Stepwise mutation of a minibinder against mavicyanin

The starting design is an 85-residue minibinder that lays two helices against mavicyanin from Tripterygium wilfordii. Binding effects described here, like the structures behind them, are computed and have not been measured.

Target: MALKREAAVGLGFMVSLMALCGSSYGAVYKVGDSAGWTDQGGVDYKKWASSKTFYVGDIIVFEYNKQYHNVIEVISFYDFHFCNTSSPVATYSSGNDSITLNRSGDFYYTCASPGHCQAGQKVHIFVHSATSMGPIGSPTPGPSPSPSLSTAPTPF

Starting design: DFPFRNEEAFIEFMIEMIRELQELQEEIARLAASDPNSERLRYLIERYRHELEQFLQFFRNYRERRGLFRRRRRRRGGRRRRRRR

Structure prediction before any mutation:
């Protein structure tokens, strides 16, 4: 047992190794964890996603048998809810797709194989925005006061 | 480009959004009692606000289109009846 337990806040050894190599430093999540990306077995992707906190730079991995599944990014919650893949943002079919969450907000993924999305093979990912008062050591001029109070209309 | 297929589909959609908002509220309340300063709580609050804004936007769009749909349906129904010949 030579591993340091103080690094347990980070997940596994793999995330630490990626940081040591100077790669992108997002956390890596396999969609569905050990169950992977499937329409079988009643995998609850809503529960999987809701158990995570996603930040910009995090990486999600879809692992699946490419003979039966794919990964389709759709643009809206409406398309996600109704399994509408007619206008995809992106399409993946390699069987092992790594996707960097490169912005805050919503990402919606489905499988376009007939019946799979309707059976629950879809996932909604919400990525946290940067909402802090600024980085450590940043000189902030303070909360934004109401400067509009000094702005009277200038009647002619 | 509002994705209306029909009124029933949109109502089902809004109900699902409400269900998700309720689930987020429950988790936020639980976490606020046990760990009010957590980053997880800030994440869930941001997600809740974001989804609430989306819901309100869809609801406003529905009201606008529902009014137009109901007016057009009444007017078109009247013309069809007169064209019957």

The binder's first helix meets an aromatic patch on the target formed by Phe77, Tyr78, His81 and Phe82, and its Glu23 makes a salt bridge with target Lys46. The second helix runs past target Phe126 and hydrogen bonds to nearby strands and loops.

The first step combines binder mutations E20M and E46F, and is predicted to weaken binding greatly. Glu20, in the first helix, only grazes target Phe77. Glu46, in the second, lies against target Phe126 and hydrogen bonds to His128 and Ser129. A phenyl ring cannot make those bonds, a plausible cost, but the variant has no reliable placement and neither mutation is tested alone.

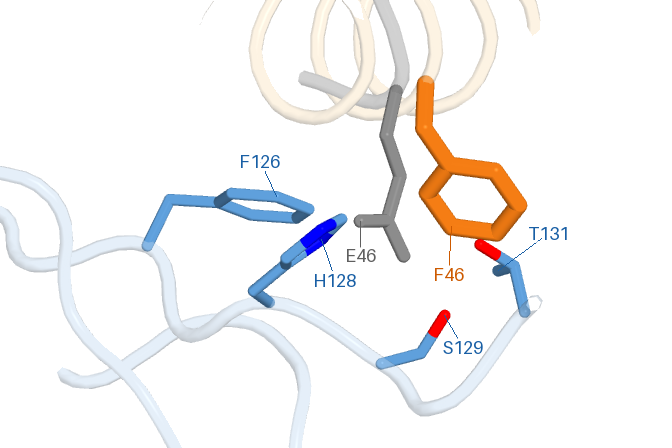
E46F near target Phe126, His128 and Ser129, overlaid on the earlier pose, with the old side chain gray, the new one orange and target residues blue. Only one of the repeated predictions is pictured each time, with dashes for its possible hydrogen bonds; the text follows the consensus of the predictions, so the two can differ.

Next come R40H and R47I in the second helix, and the variant is far inferior by the score. Binder Arg40 hydrogen bonds to target Thr53 and the backbone of Ser50 and Lys52, while Arg47 rests on target Phe126. The new pose is uncertain, but histidine is probably too short to replace arginine's reach.

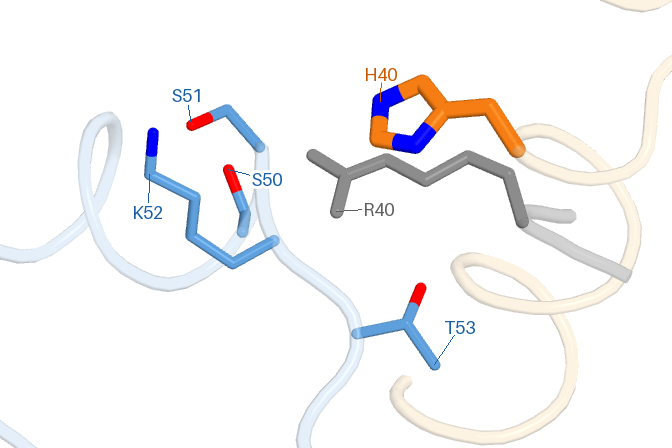
R40H beside target Ser50, Ser51, Lys52 and Thr53.

With A9L and E46I, the design is predicted to bind worse. Leucine in the first helix touches target Phe82, as alanine did. Ile46 still meets target Phe126 and His128 but loses the hydrogen bonds to His128 and Ser129. The pose shifts, and binder His50 settles against target Asp106. The lost bonds suggest that a greasy side chain is insufficient at position 46.

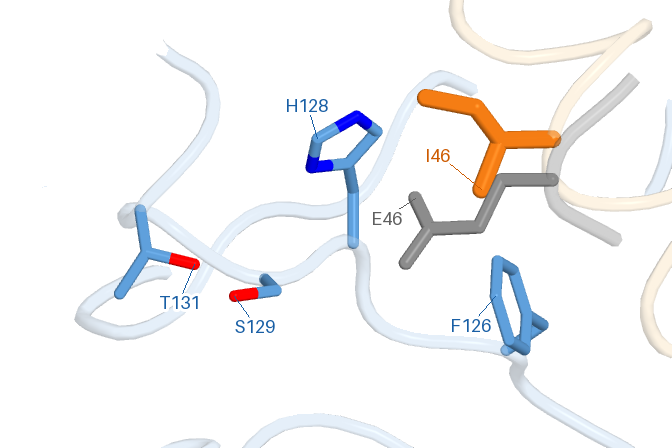
E46I with target Phe126, His128 and Ser129.

M17V with Y43I is predicted to weaken binding sharply. Binder Met17 lies against target Phe77, and Tyr43 fits among target Thr53, Phe126 and His128, hydrogen bonding to the Phe126 backbone. Both replacements are shorter and branch near the main chain, and isoleucine lacks the hydroxyl. Either could be responsible, and no dependable pose emerges.

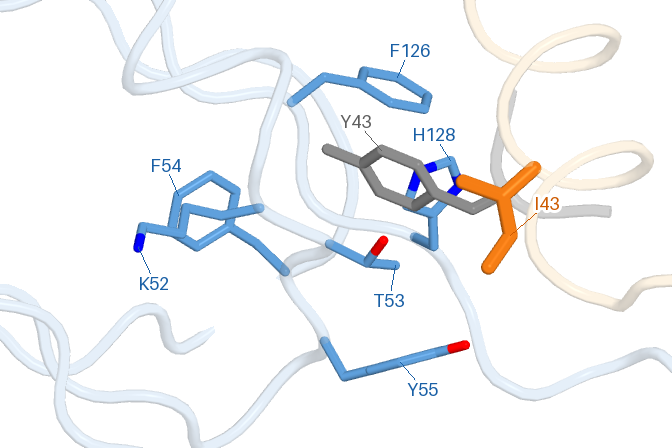
Y43I among target Thr53, Phe126 and His128.

The pairing of R5T and R40Y is much inferior by the score. Binder Arg5, in the opening loop, has no lasting contact to lose. The variant cannot be placed reliably, but suspicion falls on position 40, since tyrosine's single hydroxyl is a poor substitute for arginine's several hydrogen bond donors.

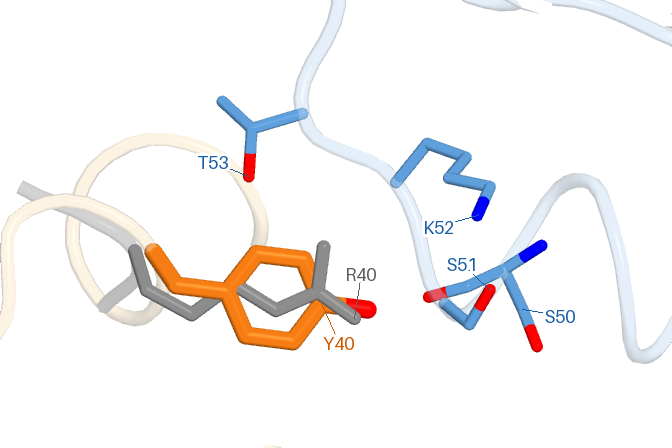
R40Y overlaid on the earlier pose near target Ser50, Lys52 and Thr53.

E20A alone is predicted to weaken binding. The binder's faint touch on target Phe77 disappears, while His50 gains contact with target Asp106. These small differences do not explain the result.

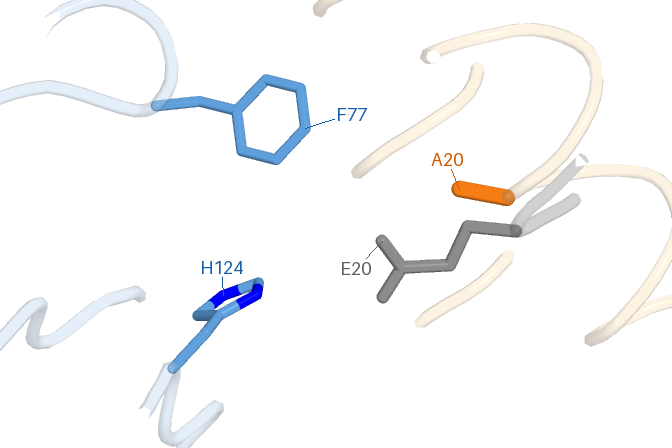
E20A near target Phe77 and His124.

The next step, R5L with F13W, is inferior by the score. Leu5, like arginine, finds no stable partner. Binder Phe13, in the first helix, touches the whole aromatic patch, whereas tryptophan keeps target Phe77 and His81 and loses Tyr78 and Phe82. The pose moves, and binder His50 again meets target Asp106. The larger ring may be too bulky to seat here.

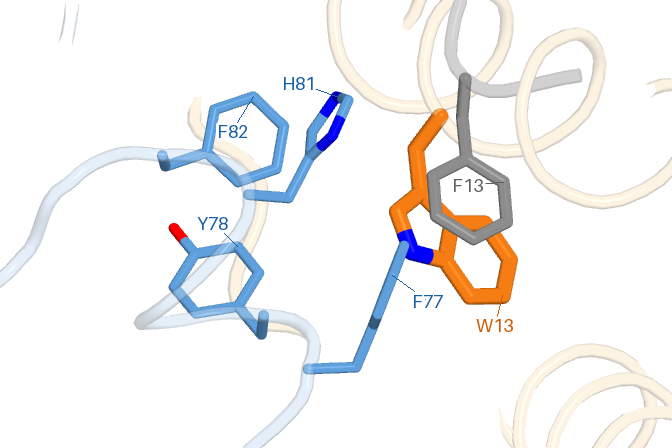
F13W against target Phe77, Tyr78, His81 and Phe82.

A variant carrying E16K and E20Q is predicted to bind far worse. Binder Glu16 lies against target His81, and Glu20 skims Phe77. Reversing one charge and removing another makes the first helix more positive, which may be unfavorable near target Lys46, though there is no trustworthy pose to check.

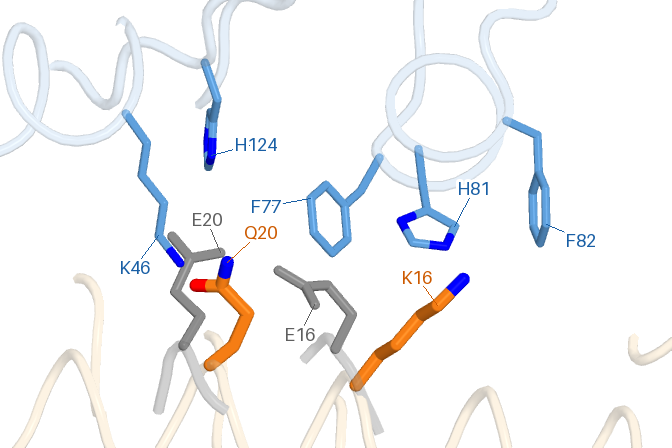
E16K and E20Q overlaid on the earlier pose near target Lys46, Phe77 and His81.

R47Q, on its own, is predicted to bind worse. Glutamine still touches target Phe126, so the contacts offer no clear cause. It may simply cover the ring less well than arginine's broad, flat guanidinium group.

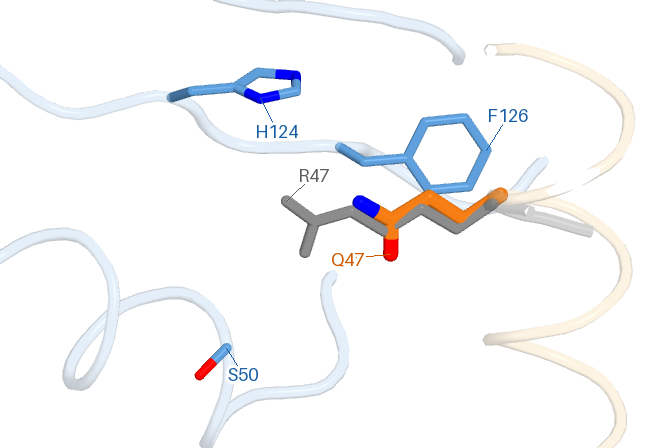
R47Q beside target His124 and Phe126.

The single mutation R5V is predicted to strengthen binding. Where arginine had no regular partner, valine contacts target Phe82. The pose shifts, and binder Pro3 leaves target Tyr78. A compact hydrophobic side chain seems to suit this edge of the patch, which leucine did not engage when paired with F13W. R5V is carried forward in the best design so far.

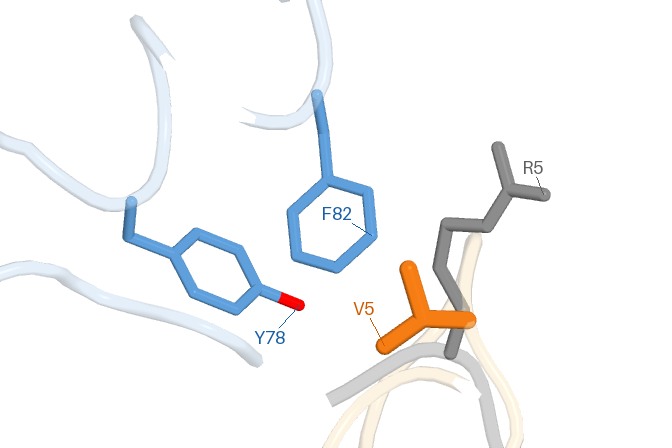
R5V near target Tyr78 and Phe82, with the old binder overlaid on the new pose.

F2L with E39A leaves the design essentially level by the score. In the binder's opening loop, position 2 gives up a marginal contact with target Tyr78. Glu39, in the second helix, now only brushes target Tyr55, His128, Gly134 and Pro135, and alanine still brushes Tyr55. The pose shifts, and binder Phe4 loses target Phe82. These contacts appear peripheral, and neither mutation is kept.

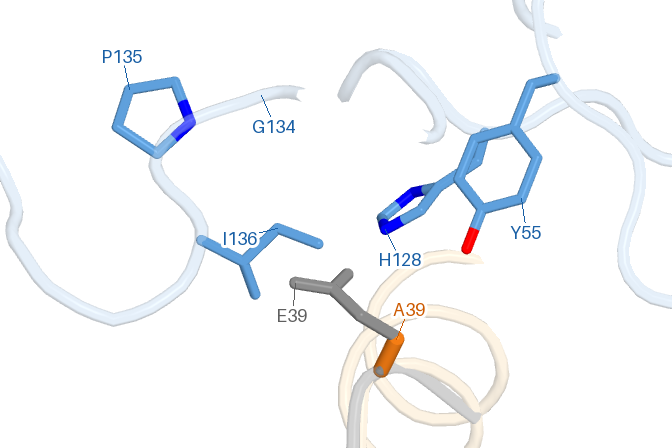
E39A near target Tyr55, His128, Gly134 and Pro135.

V5I and E46R together are predicted to weaken binding severely. Isoleucine enlarges the binder side chain touching target Phe82. Arginine replaces a hydrogen bond acceptor with a longer, positive donor, probably a poor match for target His128 and the Ser129 backbone. With the pose unresolved, the effects cannot be separated.

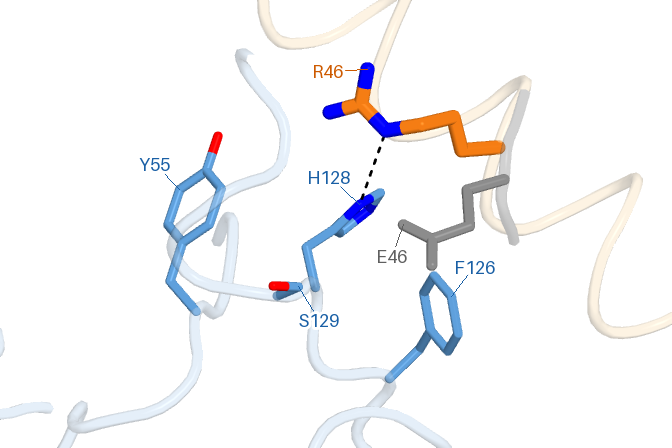
E46R beside target Phe126, His128 and Ser129.

The following step joins R47H and F55Y in the second helix, and is superior by the score. His47 keeps the contact with target Phe126, offering a flat face as arginine did. Binder Phe55 had no consistent partner, but tyrosine lies against target Pro153 and hydrogen bonds to its backbone, presumably through the added hydroxyl. In the shifted pose, binder Ile11 and Met14 reach target Pro155 and Ile15 reaches Phe156, while binder Phe4 is off target Tyr78 and Phe82. Engaging the target's tail may explain the gain, though neither mutation is isolated. Both are kept.

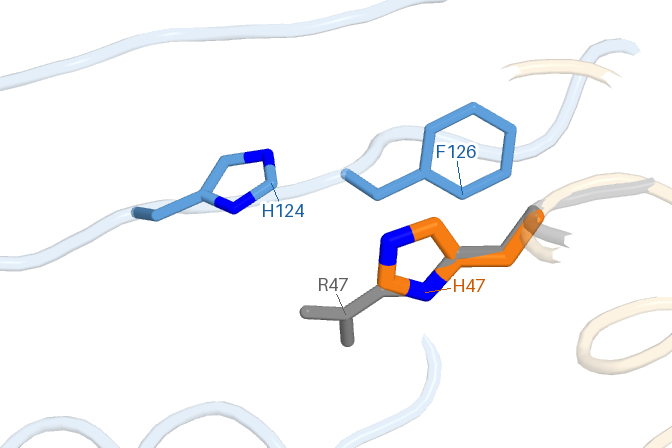
R47H near target His124 and Phe126, with the old binder overlaid on the new pose.

R40Y, now with F59L, is predicted to bind far worse than the best design so far. It again removes the binder arginine that bonds to target Ser50, Lys52 and Thr53. It also shrinks Phe59, in the second helix, which covers target Pro153, Thr154 and Pro155. Aromatic rings stack well on proline, so both changes could hurt, but the placement is too uncertain to tell.

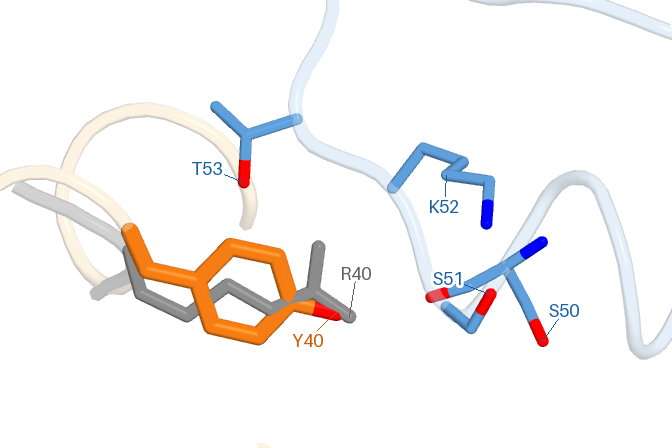
R40Y overlaid on the earlier pose beside target Ser50, Ser51, Lys52 and Thr53.

With F13M and F58Y, the design is predicted to bind better. Flexible Met13 preserves contact with the whole aromatic patch. In the second helix, binder Phe58 touched target Tyr78; tyrosine keeps that contact, adds Phe77 and hydrogen bonds to the Tyr78 backbone. Binder Ile18 loses target Leu149, and binder Glu20 loses a salt bridge it had by now formed with target Lys46. The new hydrogen bond is a likely contributor, but the credit belongs to the pair, and both are kept.

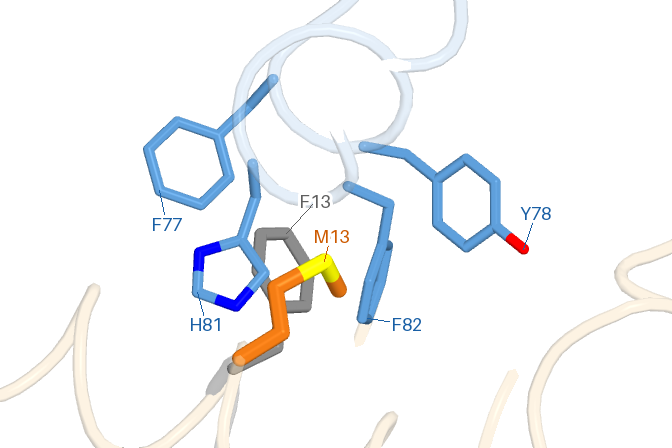
F13M among target Phe77, Tyr78, His81 and Phe82.

The best design overall carries R5V, F13M, R47H, F55Y and F58Y. It is far superior to the start by the score, and its interface is predicted with confidence.

Final design: DFPFVNEEAFIEMMIEMIRELQELQEEIARLAASDPNSERLRYLIEHYRHELEQYLQYFRNYRERRGLFRRRRRRRGGRRRRRRR

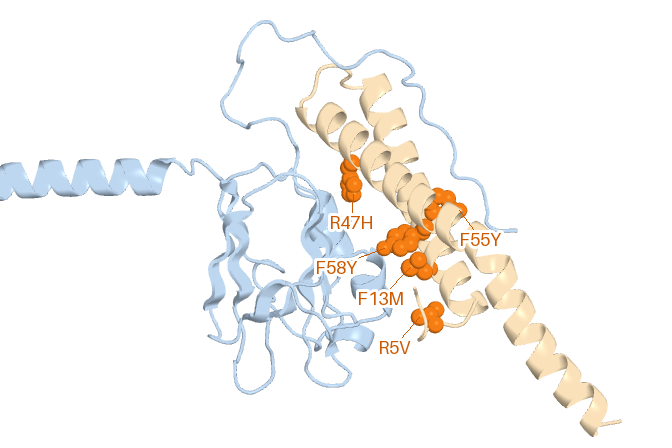
The final complex, with the target pale blue, the binder pale orange and the mutated side chains as orange spheres.

On the target's aromatic patch, the predictions favor compact or flexible hydrophobic side chains, binder Val5, Met13 and Met17, with Tyr58 adding a backbone hydrogen bond. Around target Phe126, they favor binder Tyr43, an acceptor such as Glu46, and histidine or arginine at 47, while His50 and Gln54 bond to target Asp106. Binder Arg40 supplies long-reaching donors for target Ser50, Lys52 and Thr53. The target's proline-rich tail is met by the binder's aromatic Tyr55 and Phe59 and hydrophobic Ile11, Met14 and Ile15.

The predictions argue against alanine at binder position 20 and glutamine at 47. Less directly, because the mutations came in pairs, they disfavor replacing Arg40, Tyr43 or Glu46, placing tryptophan at 13, shrinking Phe59, or removing the negative charges at 16 and 20.